# Fitting a helical minibinder to a bacterial cyclase

This site on a bacterial cyclase posed a mixed chemical problem: aromatic and aliphatic side chains lay beside glutamines and positively charged arginines. A binder had to cover the greasy surface while accommodating polar groups that are costly to strip of water.

Target sequence: MEGTVRTSETSAAPDVVFAVAADLNAYPEWATGVAAVEVLDTDDAGRAQRARFEVDGFIKRISYELVYEYDHPHRIAWRAVPGDDIKDMEGYYEFRAREDGGTDIVYALRVETAFAVPGFLRRQAEKQIVQAALRGLRRRAEEQGAR

Starting binder, 63 residues: SEEERRIRDALSLMMFFLNLNKDEYREDPEGAAEELDEIFRRIRRYYGPEIFERALEELKRRR

A model of the two together, with the target as the first chain:
């Protein structure tokens, strides 16, 4: 997968981080730029299999649908259904248990918009989106773990 | 017009990156400022100084 890959770490346990990342309906509370999420379909475990997102894009507000696959508690992966705003998207989280009880988080993302974006800005935006998501996920997971 | 569209595009990019960087200031204010400065320099290089300054004026007016 071409795109952006970044890593981070948290004191929160892998199950906690996975639960935050899998709770799509809560994303507007912590995921920067996400205005709304609607879960359209769930799998046999009750996890979102398909969801619609509305996000604040840099050219315009954009809407897209993602299809999800889960390997609890190790991995969450998604890919866009091609649409009017997003031509292609794929990404994943990986959660690796640390010996101290925390989690090493890997986040990878690649996005191709249906509207024109200068290539250097697209690469910069992917980097910023991934960094912001990792900061938000870590913060939210640590808040949930401290309860 | 084409000029107005370029100004709106530049402004949208400025606002987008400012929003994505807002939380970084809590953890690493100096690093966040340096990264945002580099991004704004790239926007200026792409659109040129006239479009950039007009978008920046509009950004300041909205904030």
């Amino acid at each position: 997968m071409e795109g952006t890959v970044r890593t981070s770490e948290t004191s929160a346990a892998p199950d906690v981080v996975f639960a935050v990342a899998a709770d799509l309906n809560a994303y507007p509370e912590w995921a920067t730029g996400v205005a709304a999420v609607e879960v359209l379909d769930t799998d046999d475990a009750g996890r979102a299999q398909r969801a619609r997102f509305e996000v604040d894009g840099f050219i315009k507000r954009i809407s897209y649908e993602l299809v999800y696959e889960y390997d609890h508690p190790h991995r969450i992966a998604w890919r866009a259904v091609p649409g009017d705003d997003i031509k292609d998207m794929e990404g994943y989280y990986e959660f690796r248990a640390r010996e101290d009880g925390g989690t090493d988080i890997v986040y990878a993302l690649r996005v191709e918009t249906a509207f024109a974006v200068p290539g250097f800005l697209r690469r910069q935006a992917e980097k910023q989106i991934v960094q912001a998501a990792l900061r938000g996920l870590r913060r939210r997971a640590e808040e949930q773990g401290a309860r | 017009s084409e000029e107005e569209r370029r100004i709106r595009d530049a402004l949208s990019l400025m606002m987008f990156f400012l929003n994505l960087n807002k939380d970084e200031y809590r953890e690493d204010p100096e690093g966040a400022a340096e990264e945002l400065d580099e991004i704004f320099r790239r926007i200026r290089r792409y659109y040129g100084p006239e479009i950039f300054e007009r978008a920046l004026e509009e950004l300041k007016r909205r904030r």

All structures and outcomes here were computed rather than measured, so read every binding effect as a prediction.

Initially, binder helix 1 ran from target F58 past A125 and I129 to R135 and R139, while binder helix 2 met target P118, F120, Q124, K127 and Q128. Each variant was built on the best design so far, called the current lead.

## Around target F120, L121 and Q128

F17Y + R42K, placed in the starting design, shifted predicted binding unfavorably. Binder F17 had rested against target Q124, A125 and Q128, and binder R42 against target F120. The variant could not be placed reliably. Burying tyrosine's hydroxyl may have been costly, but the mutations were not separated.

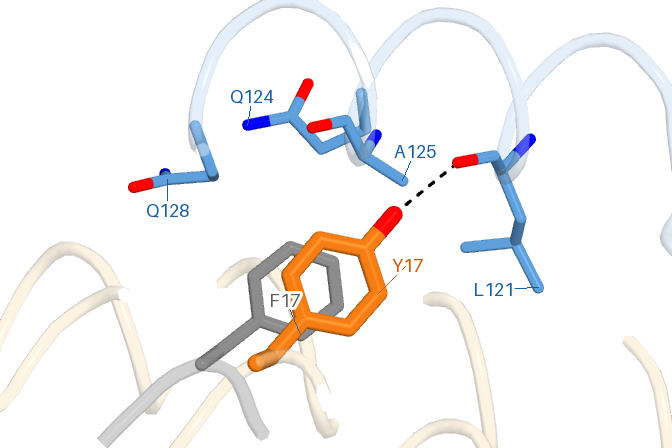
F17Y, with the old side chain in gray, the new one in orange, and target L121, Q124, A125 and Q128 in blue. Each close-up shows one of several predicted models, with close polar atoms joined by dashes; the text counts only contacts that most of the models share.

Changing helix 2 by E35R + I39N had no net effect on predicted binding. Binder position 35 lost its salt bridge to target K127 and hydrogen bond to Q128, while position 39 traded packing for a hydrogen bond to Q128. Gains elsewhere, including a salt bridge from binder D23 to target R135, may have compensated. The starting design remained the lead.

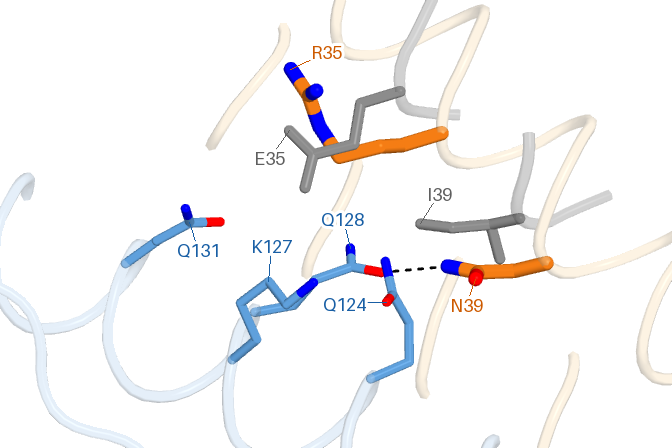
E35R + I39N beside target Q124, K127, Q128 and Q131.

The L13I + R42Q variant was predicted to be a better binder than the current lead, and replaced it. On helix 1, I13 kept leucine's contact with target F58 and also reached L121. On helix 2, Q42 stayed against target F120 and added a hydrogen bond to Q124. Either the reshaped hydrophobic contact or the amide pairing could have been responsible.

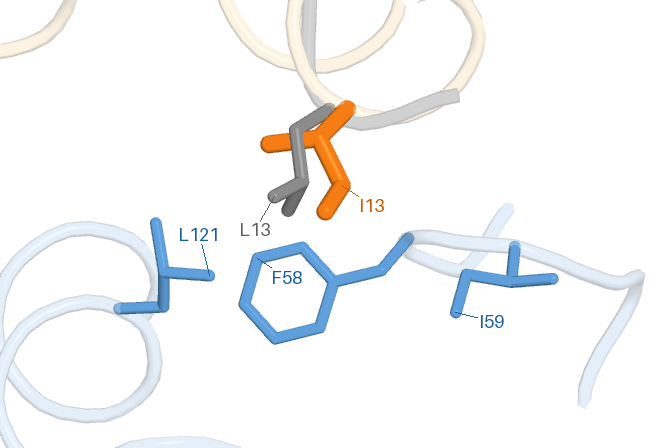
L13I with target F58, I59 and L121.

## Along helix 1 and toward target P118

The E3L form performed on a par with the current lead in the prediction, and was not kept. Neither side chain at this early helix 1 position engaged the target consistently.

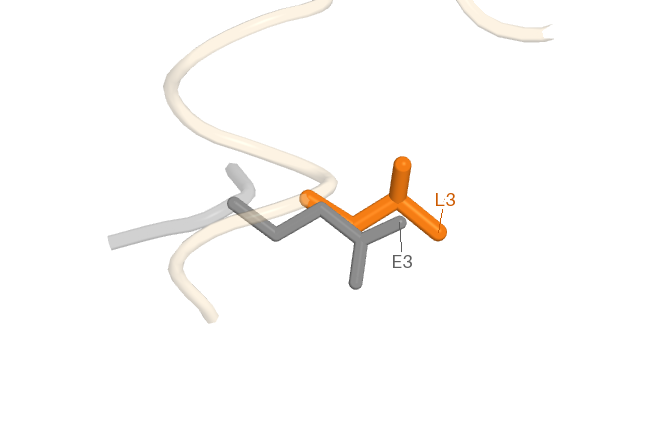
E3L, with no target residue close enough to draw.

The D9Y + K22H + Y46I variant was expected to associate with the target as readily as the current lead, and was set aside. Binder Y9 lay against target I59 as aspartate had, and binder H22 lost a faint contact with target T32. Binder I46 kept target P118 but exchanged F120 for L121, suggesting that this patch could accommodate an aliphatic group as well as a ring.

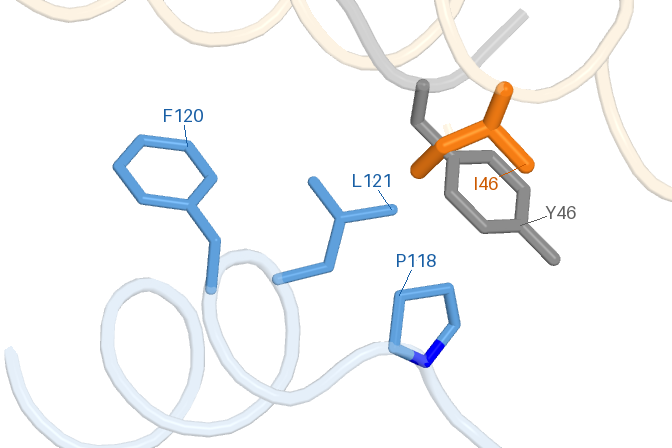
Y46I near target P118, F120 and L121.

Putting S12I + N21D + D23T into helix 1 left predicted binding where it was, so the lead stood. Binder I12 reached target I59 and F115. Binder D21 gave up the hydrogen bond to target Q128 and paired with R135, while binder T23 lost the salt bridge to target R139. The whole binder shifted, apparently trading old contacts for comparable ones.

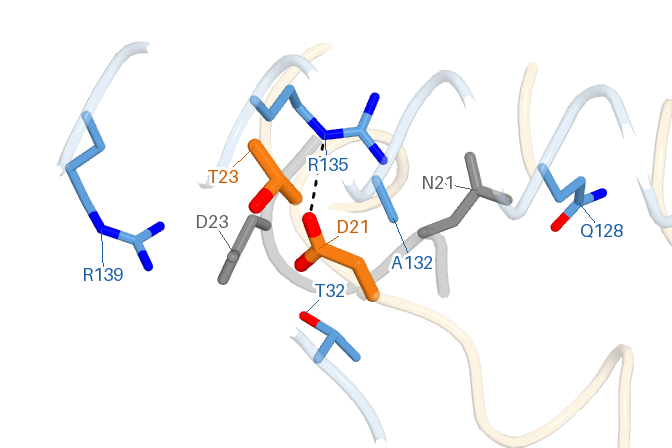
N21D + D23T among target T32, Q128, A132, R135 and R139.

## The target's D56 to F58 segment and R135

With F16W alone came a predicted enhancement in binding, and the mutation was carried forward. In the middle of helix 1, tryptophan preserved phenylalanine's contacts with target G57, F58, A125 and I129 and added a hydrogen bond to the backbone of target D56. Its indole ring carries an NH donor that phenylalanine lacks, which probably suited a hydrophobic patch edged by backbone carbonyls.

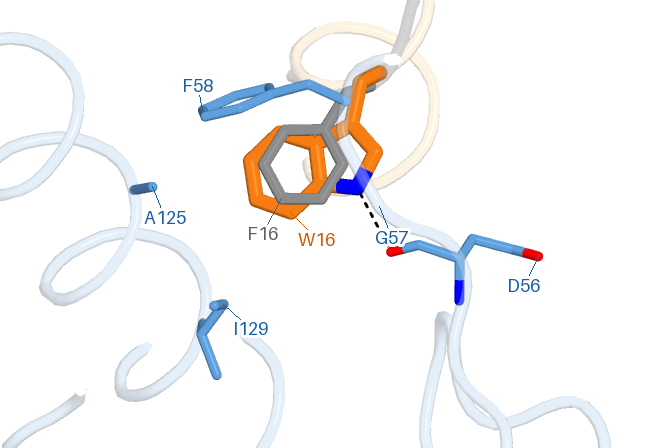
F16W with target D56, G57, F58, A125 and I129.

The E24L variant was modelled as a better binder than the current lead and took its place. Binder position 24 lost its salt bridge to target R135 but still lay against that arginine. The backbone of binder L20 gained a hydrogen bond to R135, and binder E35 regained its pairing with target K127. Exposed salt bridges often contribute little, so covering arginine's hydrocarbon stem may have been worth more.

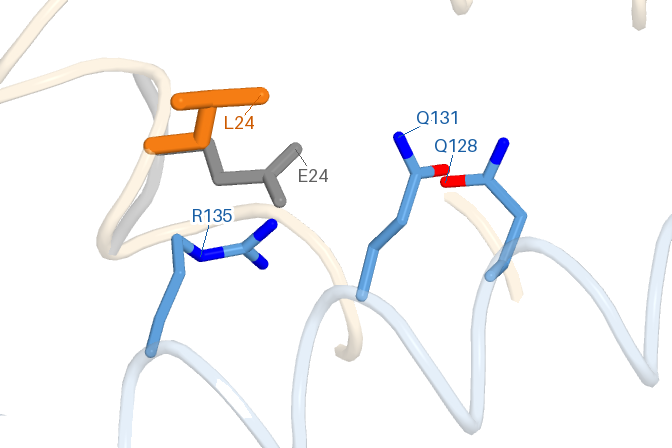
E24L beside target Q128, Q131 and R135.

## Helix 3 and the helix 2 edge

The R54A form was computed to perform about as well as the current lead, and was dropped. This helix 3 position had no lasting target contact before or after.

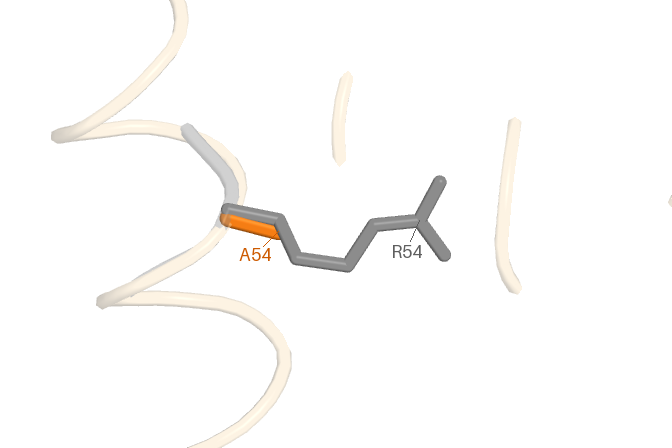
R54A, with no target residue within drawing range.

The E34R + I43L + E53D variant was predicted to associate more readily than the current lead, and all three mutations stayed. Binder L43 settled against target F120, which isoleucine had only grazed, while binder positions 34 and 53 remained unengaged. Leucine branches farther from the backbone and may have fitted the ring better, although an indirect effect of the other mutations could not be excluded.

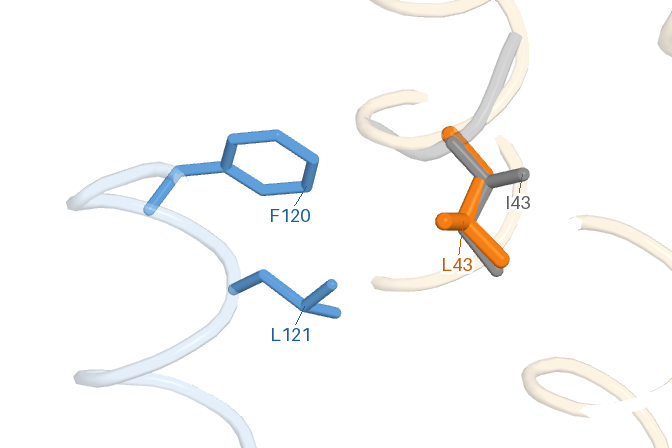
I43L next to target F120 and L121.

## The central patch and its rim

W16S + N21R + L24V moved predicted binding in an unfavorable direction and was discarded. Binder S16 hydrogen-bonded to the backbone of target G57 and touched F58, but no longer reached A125 or I129. Binder R21 still bonded to target Q128, and binder V24 still met target R135. Losing the large ring was a plausible cause, though it was not tested alone.

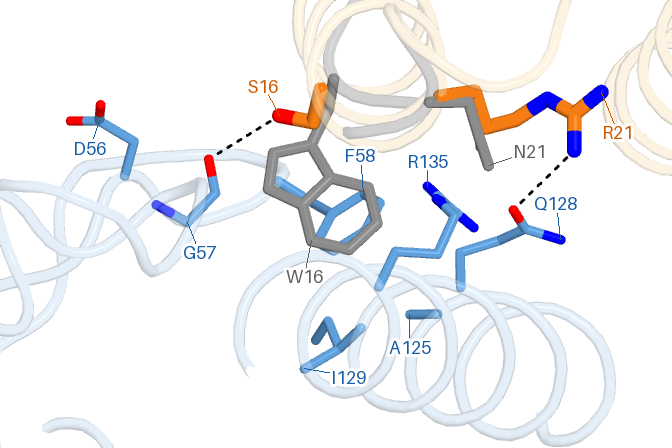
W16S + N21R with target D56, G57, F58, A125, Q128, I129 and R135.

Altering the binder by D9L + E35V enhanced predicted binding, giving a new lead. Binder L9 only brushed target I59, and binder V35 lost the salt bridge to target K127 and hydrogen bond to Q128. The contacts did not explain this gain. One possibility was that fewer carboxylates had to shed water at the rim.

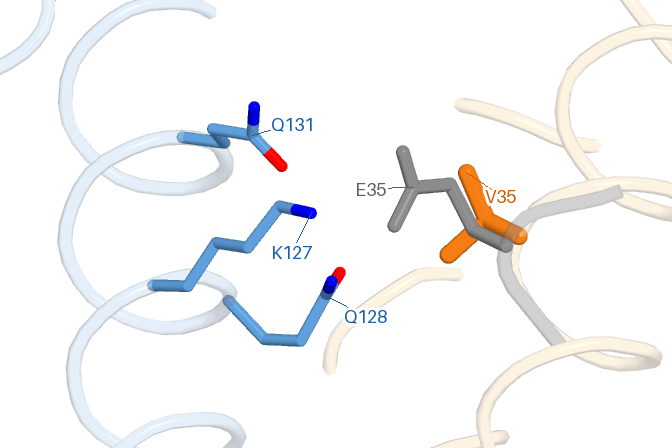
E35V near target K127, Q128 and Q131.

The F17W variant was predicted to be a far worse binder than the current lead, so F17 stayed. Tryptophan retained contacts with target L121, Q124, A125 and Q128 and even added F58. However, binder W16 lost its packing against target D56, binder D23 its salt bridge to target R135, and binder I39 its contact with target Q128. The larger ring may have wedged the surrounding interface apart.

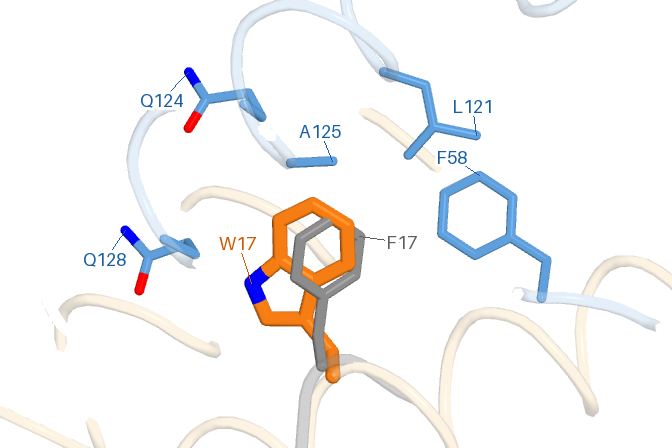
F17W among target F58, L121, Q124, A125 and Q128.

In the prediction, the L24V + L43K form performed far worse than the current lead, and it was rejected. The binder leucines had covered target R135 and F120, respectively, and without them no dependable bound arrangement emerged. Lysine's charge may have suited the F120 patch poorly, but the shorter valine, a weaker helix former, could also have contributed.

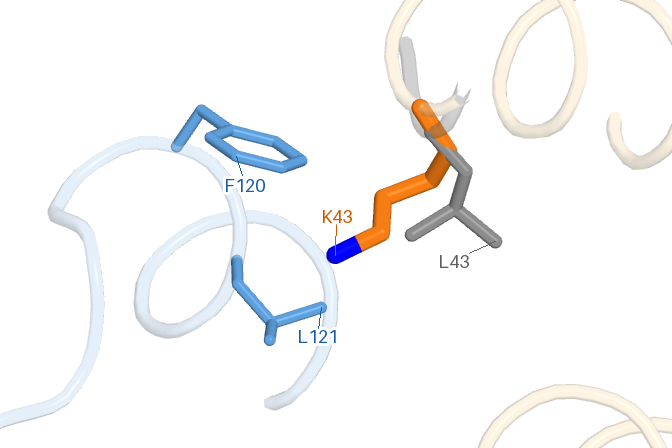
L43K near target F120 and L121, with the variant laid onto the earlier design's pose.

The E38G variant was expected to associate about as readily as the current lead, and was not adopted. On helix 2, E38 had only skimmed target Q124, so there was probably little interaction to lose.

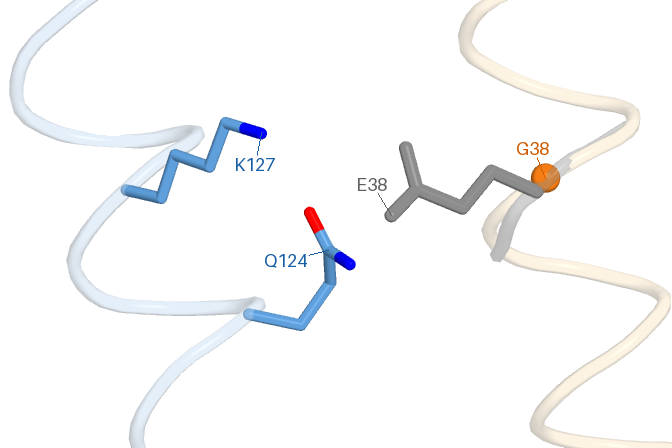
E38G beside target Q124 and K127.

F17Y + L20K, introduced into the current lead, shifted predicted binding sharply for the worse and was not retained. Binder F17 had nestled by target L121 and A125, and binder L20 among target T32, Q128, I129 and A132. The variant had no trustworthy placement. Adding both a hydroxyl and a charge to this hydrophobic center was a likely problem, with their shares unresolved.

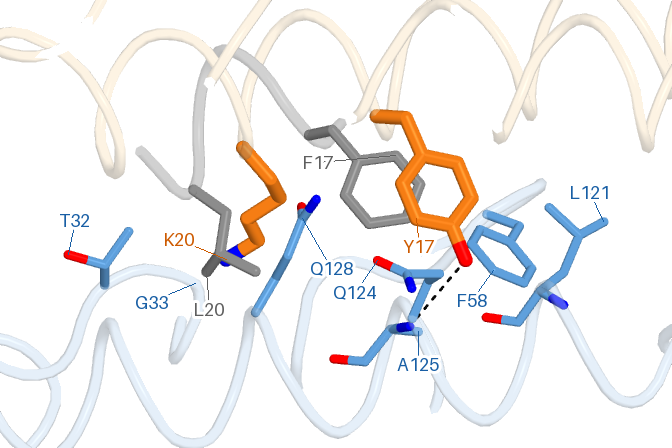
F17Y + L20K with target T32, G33, F58, L121, Q124, A125 and Q128.

Changing the binder by L24F + R63M brought no net change in modelled binding, and the lead stood. Binder F24 still covered target R135, although that arginine lost its hydrogen bond to binder L20 and salt bridge to binder D23. The binder's terminal position 63 engaged the target in neither form.

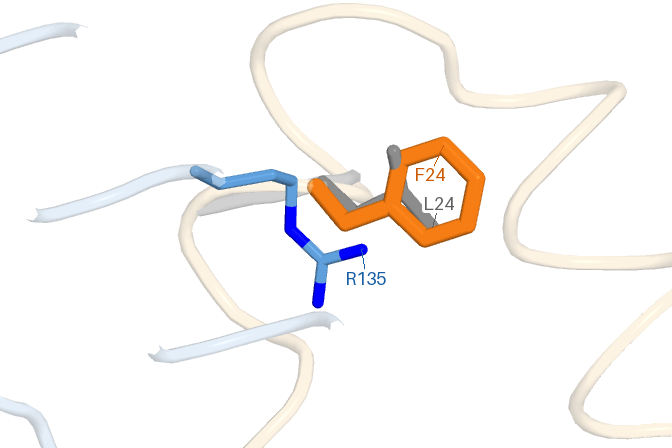
L24F against target R135.

## The whole interface

The best design overall carried D9L + L13I + F16W + E24L + E34R + E35V + R42Q + I43L + E53D. It was predicted to bind far better than the start, with a confidently modelled interface.

Final sequence: SEEERRIRLALSIMMWFLNLNKDLYREDPEGAARVLDEIFRQLRRYYGPEIFDRALEELKRRR

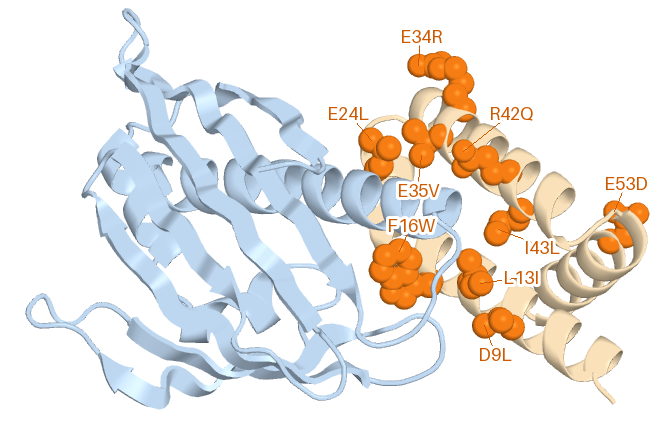
The final complex, with the target pale blue, the binder pale orange, and side chains that differ from the start as orange spheres.

The predictions favored a hydrophobic stripe on binder helix 1: I13 against target F58 and L121, tryptophan at 16 to combine packing with a backbone hydrogen bond, phenylalanine at 17, and leucine at 20. Beside target R135, binder position 24 did better with leucine than glutamate, and phenylalanine appeared tolerable. Binder N21 supplied hydrogen bonds, while binder D23 and E27 paired with the target's arginines.

On binder helix 2, the favored design set I39 against the target's glutamines and Q42, L43 and Y46 around target F120, with Q42 also bonding to target Q124. These positions were only ever changed in combination, so their individual preferences remained less certain.

The clearest thing to avoid was tryptophan at binder position 17. The predictions also disfavored combinations containing tyrosine at 17, serine at 16, valine at 24, or lysine at 20 or 43, while single mutations at 3, 38 and 54 made little difference.